# An antibody Fv against a bacterial beta/gamma crystallin

We begin with an antibody Fv that lies across the strands and loops of its target, a bacterial beta/gamma crystallin.

Target sequence: MKKYAVMILCQLCMLMYSATAMAATAINADGYYKGIKLCGKVKVVEHFADIKVKVVESFPDLRVKVVNAFPDAIGKWQFVEHGEDFTVQFVESFPDIKIKYVESFPGVE

Starting design: VH: EVTLKESGPALVKPTQTLTLTCTFSGFLFSTSGVALGWIRQPPGKALEWLANIRGSDKKNYNPSLKNRLTISKDTSKNQVVLTMTNMDPVDTATYYCARENHISTDVWGQGTMVTVSS VL: DIQMTQSPSSLSASVGDRVTITCLASEDVSLLLAWYQQKPGKAPKLLIYAASVLQSGVPSRFSGSGSGTDYTLTISSLQPEDFATYYCQQKLKTPYTFGGGTKVEIK

Numbering runs sequentially along each chain. At the center, CDR-H3 rests on the target's hydrophobic strand residues Val44, Val55, Phe79 and Phe90. Around them, the heavy chain meets target loop residues Glu46 and Glu92, while the light chain reaches the target's Val66 to Asn68, Phe79 to Glu81, Tyr101 and Glu103.

All the structures and outcomes we discuss are computed predictions about the interface, not measurements.

## Trial 1: heavy-chain R99N

Heavy-chain Arg99, in CDR-H3, forms a salt bridge with target Glu46. With R99N, predicted affinity is lower. Asparagine makes no lasting contact, probably because it is too short and has no charge to pair with the glutamate.

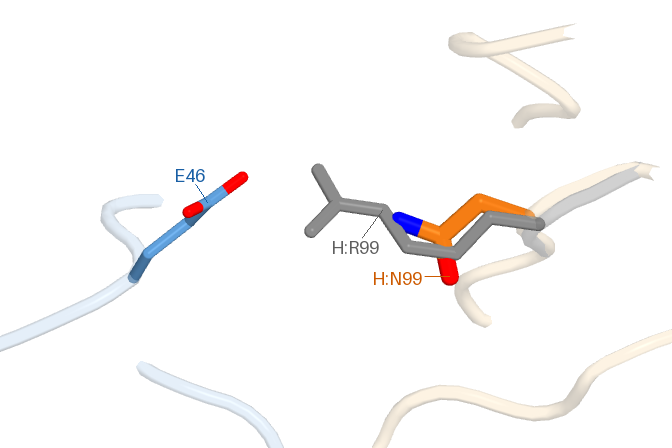
Heavy-chain R99N beside target Glu46, with the old side chain gray, the new one orange and the target blue. The close-ups each come from a single predicted structure, whose polar contacts are dashed; the discussion ignores those that don't recur across predictions.

## Trial 2: heavy-chain S32N

In CDR-H1, S32N replaces a serine that brushes target Phe90, Val91 and Glu92. The mutation is predicted to be neutral. Asparagine only grazes target Glu46 and Phe90, apparently trading one set of marginal contacts for another.

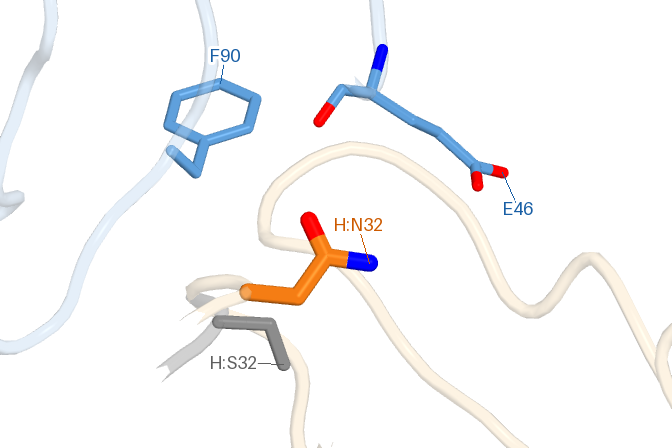
Heavy-chain S32N with target Glu46 and Phe90.

## Trial 3: heavy-chain H102V

Heavy-chain His102, in CDR-H3, lies against target Val55 and Phe90. The H102V variant is predicted to bind more weakly. Its placement is uncertain, so we can only suppose that a short, branched valine fails to cover the surface the ring occupies.

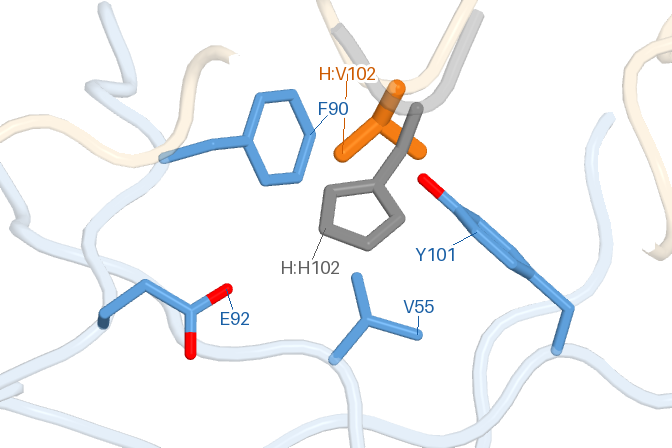
Heavy-chain H102V with target Val55, Phe90, Glu92 and Tyr101.

## Trial 4: light-chain L31H

Turning to CDR-L1, light-chain Leu31 leans on the target loop of Val66, Val67 and Asn68. L31H is inferior by the score. Histidine touches Val66 and hydrogen bonds to its backbone, but gives up the other two residues. The new bond may not repay the cost of fitting a polar ring here.

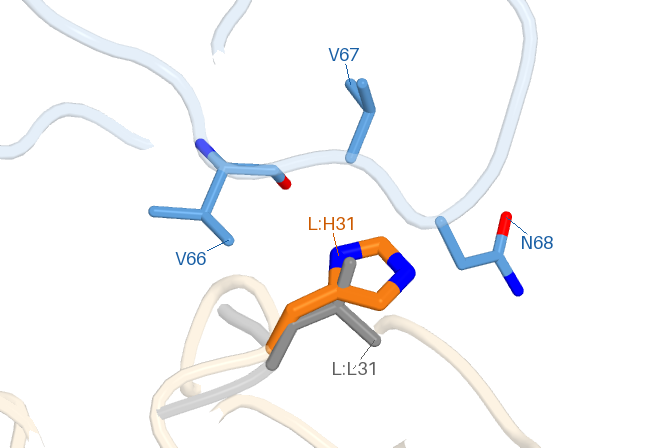
Light-chain L31H with target Val66, Val67 and Asn68.

## Trial 5: light-chain V53F

V53F enlarges a CDR-L2 valine that sits against target Phe79, Val80 and Glu81. This is predicted to be deleterious. No reliable arrangement of the complex emerges, though a plausible reading is that the phenyl ring needs more room than the site offers.

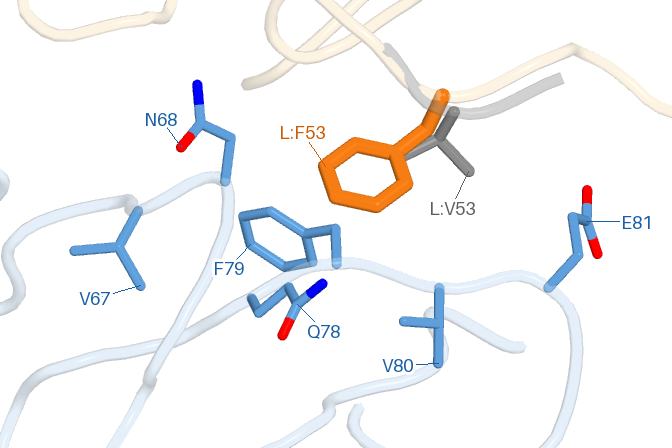
Light-chain V53F with target Val67, Asn68 and Gln78 to Glu81.

## Trial 6: light-chain L31D + L54A

Now two mutations come together. L31D replaces the leucine on target Val66 to Asn68, and L54A shortens a CDR-L2 leucine that just reaches target Glu81. Predicted affinity is far lower, and the Fv cannot be placed with confidence. A carboxylate beside two valines, with target Glu103 nearby, is a reasonable suspect, but neither mutation is tested alone.

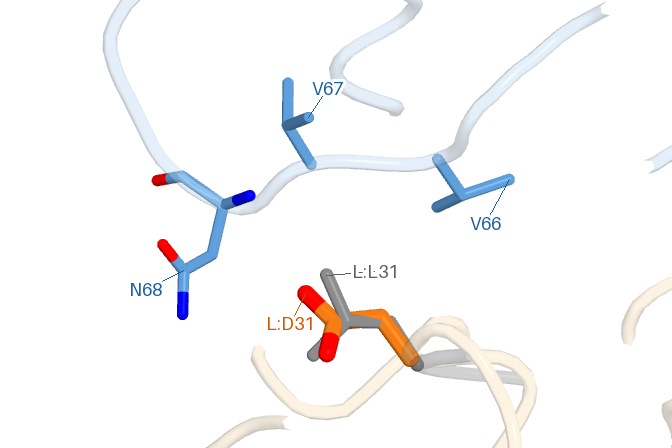
Light-chain L31D with target Val66, Val67 and Asn68.

## Trial 7: heavy-chain T31R

The parent sequence, our best so far, is still the starting design. Its heavy-chain Thr31, in CDR-H1, skims target Val91. T31R leaves predicted affinity about the same. Arginine skims the same valine, and its charge seems to find no partner.

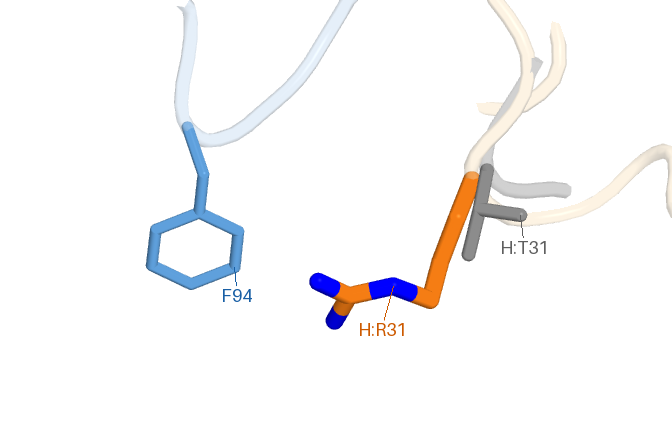
Heavy-chain T31R with target Phe94.

## Trial 8: light-chain L54H

L54H changes light-chain Leu54, which has only a glancing contact with target Glu81. By the score, the variant is level with the parent sequence. Histidine keeps that faint contact, suggesting a position at the margin of the interface.

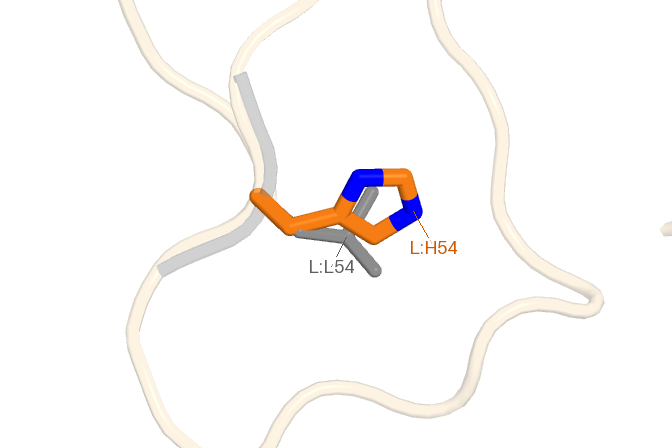
Light-chain L54H, with no target residue near enough to draw.

## Trial 9: heavy-chain T31V

T31V swaps a hydroxyl for a methyl group on the threonine that lightly meets target Val91. The predicted effect is neutral. Valine holds no persistent contact, and together with the arginine result, this implies that the side chain matters little.

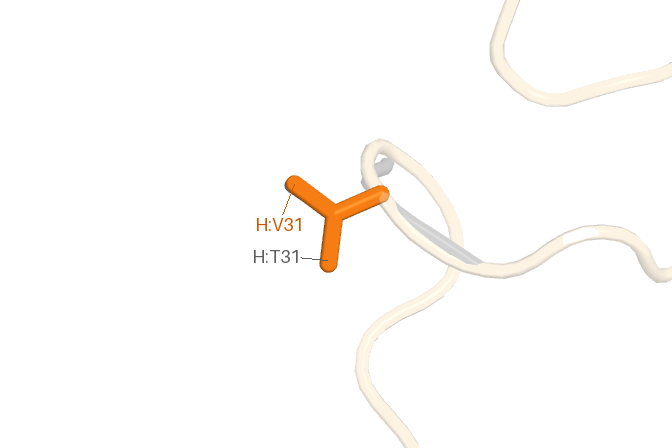
Heavy-chain T31V, with no target residue in drawing range.

## Trial 10: heavy-chain S56T

Heavy-chain Ser56, in CDR-H2, hydrogen bonds to target Glu92. With S56T, the Fv is predicted to bind about as tightly as before. Threonine rests against the glutamate without that bond, and light-chain Leu31 loses touch with target Asn68. The added packing may offset these losses.

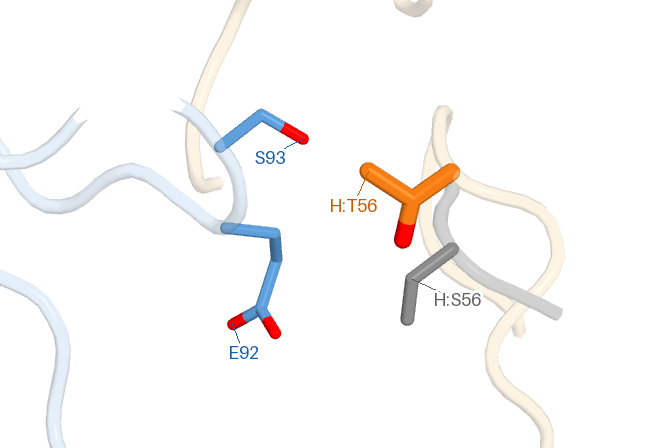
Heavy-chain S56T with target Glu92 and Ser93.

## Trial 11: heavy-chain R54W

Also in CDR-H2, heavy-chain Arg54 lies along target Glu92 and forms a salt bridge with it. R54W is predicted to be beneficial, and the variant becomes the parent sequence.

Tryptophan keeps the packing, while heavy-chain Lys58 now contacts Glu92 and takes over the salt bridge. Heavy-chain Leu28 also meets target His47, although light-chain Leu31 and Val53 lose target Asn68 and Phe79, respectively. The likely advantage is that the binder gains a broad ring while still pairing the glutamate's charge.

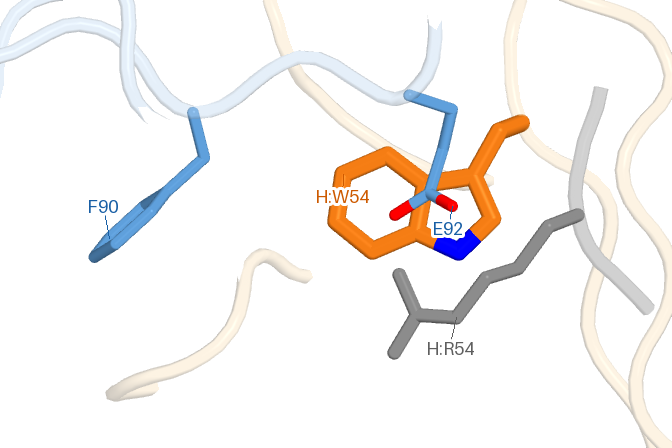
Heavy-chain R54W with target Phe90 and Glu92.

## Trial 12: heavy-chain S32R

In this parent sequence, heavy-chain Ser32 lightly touches target Val45, Glu46, His47 and Gln89. S32R is inferior by the score. Arginine makes only faint contacts, including one with target Glu46, and heavy-chain Lys58 loses its salt bridge to target Glu92. Since asparagine is tolerated in the earlier parent, arginine's greater length or its charge may be what unsettles the region.

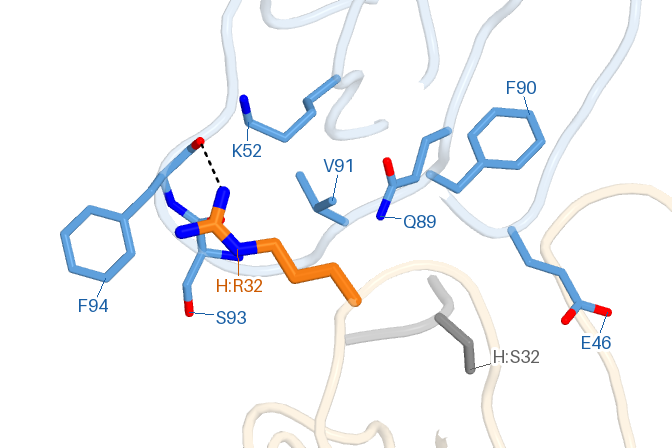
Heavy-chain S32R with nearby target residues, including Glu46, Gln89, Phe90 and Val91.

## Trial 13: light-chain V53T

Light-chain Val53 now rests on target Val80, and V53T replaces one of its methyl groups with a hydroxyl. Predicted affinity is higher, so the mutation joins heavy-chain R54W in the parent sequence. Threonine keeps the Val80 contact and hydrogen bonds to the backbone of target Phe79, while light-chain Leu31 regains target Asn68. Unlike phenylalanine, it appears to add an interaction without demanding more space.

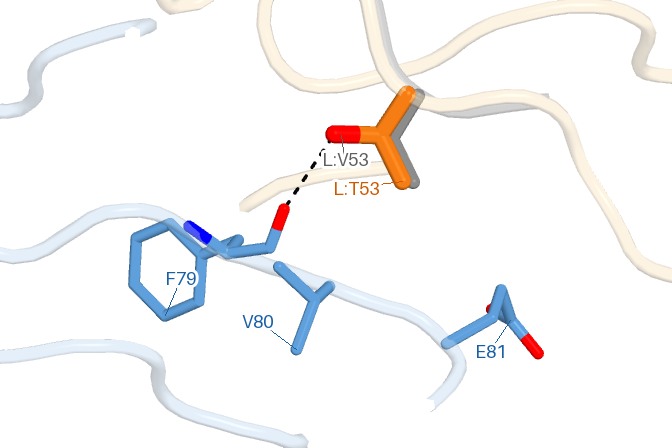
Light-chain V53T with target Phe79, Val80 and Glu81.

## Trial 14: heavy-chain G33Y

Heavy-chain Gly33, in CDR-H1, makes a backbone-to-backbone hydrogen bond with target Phe90. The G33Y variant is predicted to bind far more weakly. Tyrosine contacts target Lys52, Gln89 and Val91, but the Phe90 bond disappears, as does a backbone hydrogen bond from heavy-chain Thr31 to target Gln89. The ring probably holds the loop away from the strand.

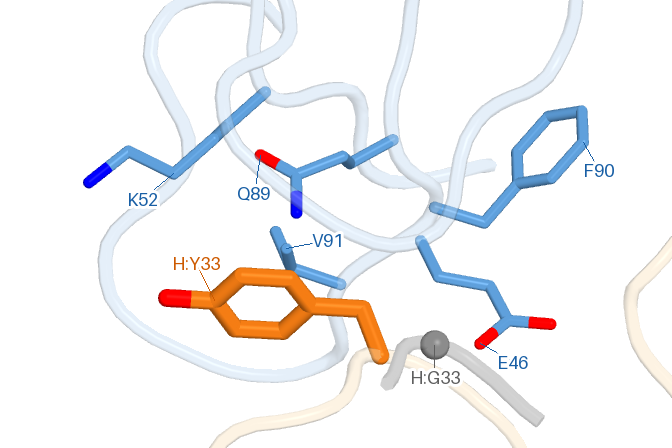
Heavy-chain G33Y with target Glu46, Lys52 and Gln89 to Val91.

## Trial 15: light-chain T53K

T53K replaces the threonine that bonds to the target's Phe79 backbone and touches Val80. It is predicted to be strongly deleterious. The modelled complex is too uncertain to supply contacts, but lysine, like phenylalanine, may simply be too large here, even with target Glu81 nearby.

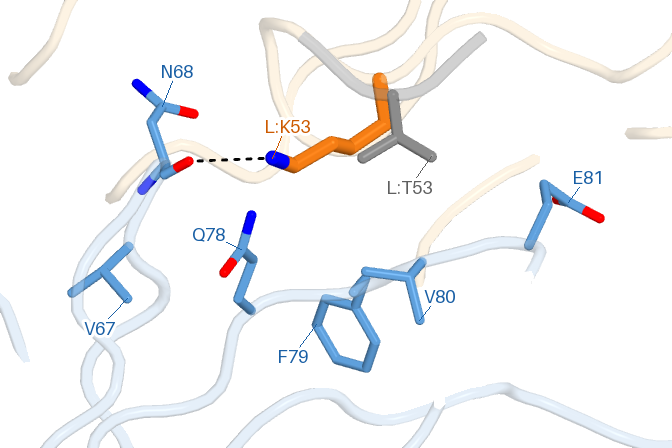
Light-chain T53K with target Val67, Asn68 and Gln78 to Glu81.

## Trial 16: heavy-chain D106A + light-chain L31G

D106A removes a CDR-H3 negative charge close to target Glu46, while L31G removes the side chain lying on target Val66 to Asn68. The pair is superior by the score, and both are kept.

Alanine makes no stable contact, and glycine merely brushes target Val66 and Glu103. Light-chain Ser30 now meets target Tyr101 and Val102, and light-chain Ser56 hydrogen bonds to target Glu81. Meanwhile, light-chain Asp28 and Leu32 lose their packing against target Glu103 and Val66, respectively. Alanine may relieve repulsion, and glycine may let CDR-L1 resettle in a way histidine and aspartate cannot, but we cannot divide the credit.

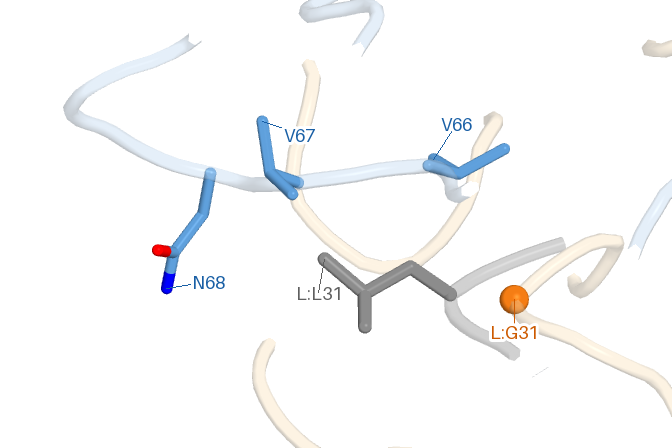
Light-chain L31G with target Val66, Val67 and Asn68.

## The final design and what the target wants

The best design carries heavy-chain R54W + D106A and light-chain L31G + V53T, and its predicted affinity is far higher than that of the starting design.

Final design: VH: EVTLKESGPALVKPTQTLTLTCTFSGFLFSTSGVALGWIRQPPGKALEWLANIWGSDKKNYNPSLKNRLTISKDTSKNQVVLTMTNMDPVDTATYYCARENHISTAVWGQGTMVTVSS VL: DIQMTQSPSSLSASVGDRVTITCLASEDVSGLLAWYQQKPGKAPKLLIYAASTLQSGVPSRFSGSGSGTDYTLTISSLQPEDFATYYCQQKLKTPYTFGGGTKVEIK

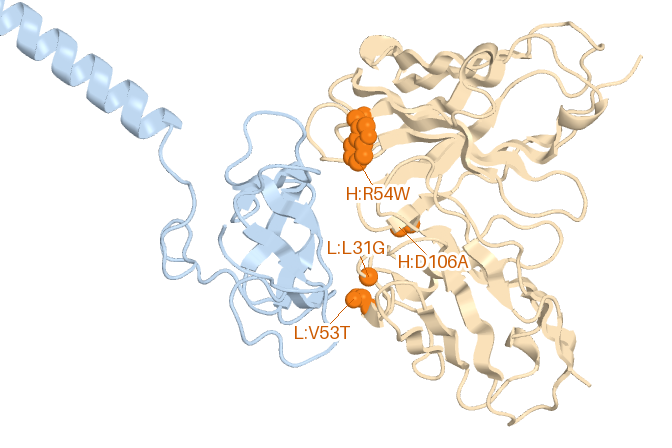
The whole final complex, with the target pale blue, the binder pale orange and the side chains that differ from the start as orange spheres.

The predictions favor a binder that covers the hydrophobic strands and supplies partners for the surrounding glutamates. Heavy-chain His102 and Ile103 cover target Val44, Val55, Phe79 and Phe90, while light-chain Ser30, Leu32 and Leu92 gather on target Tyr101. Heavy-chain Arg99 and Lys58 bring positive charge to target Glu46 and Glu92, and light-chain Tyr49 and Ser56 hydrogen bond to target Glu81.

They also favor tryptophan at heavy-chain 54 and glycine at heavy-chain 33, although neither stands out among the final contacts, and a compact hydrogen-bonding threonine at light-chain 53. Alanine at heavy-chain 106 and glycine at light-chain 31 are supported only as a pair. The changes to avoid, by these predictions, are large side chains at heavy-chain 32 and 33 or light-chain 53, histidine and possibly aspartate at light-chain 31, and loss of the heavy-chain Arg99 charge or His102 ring.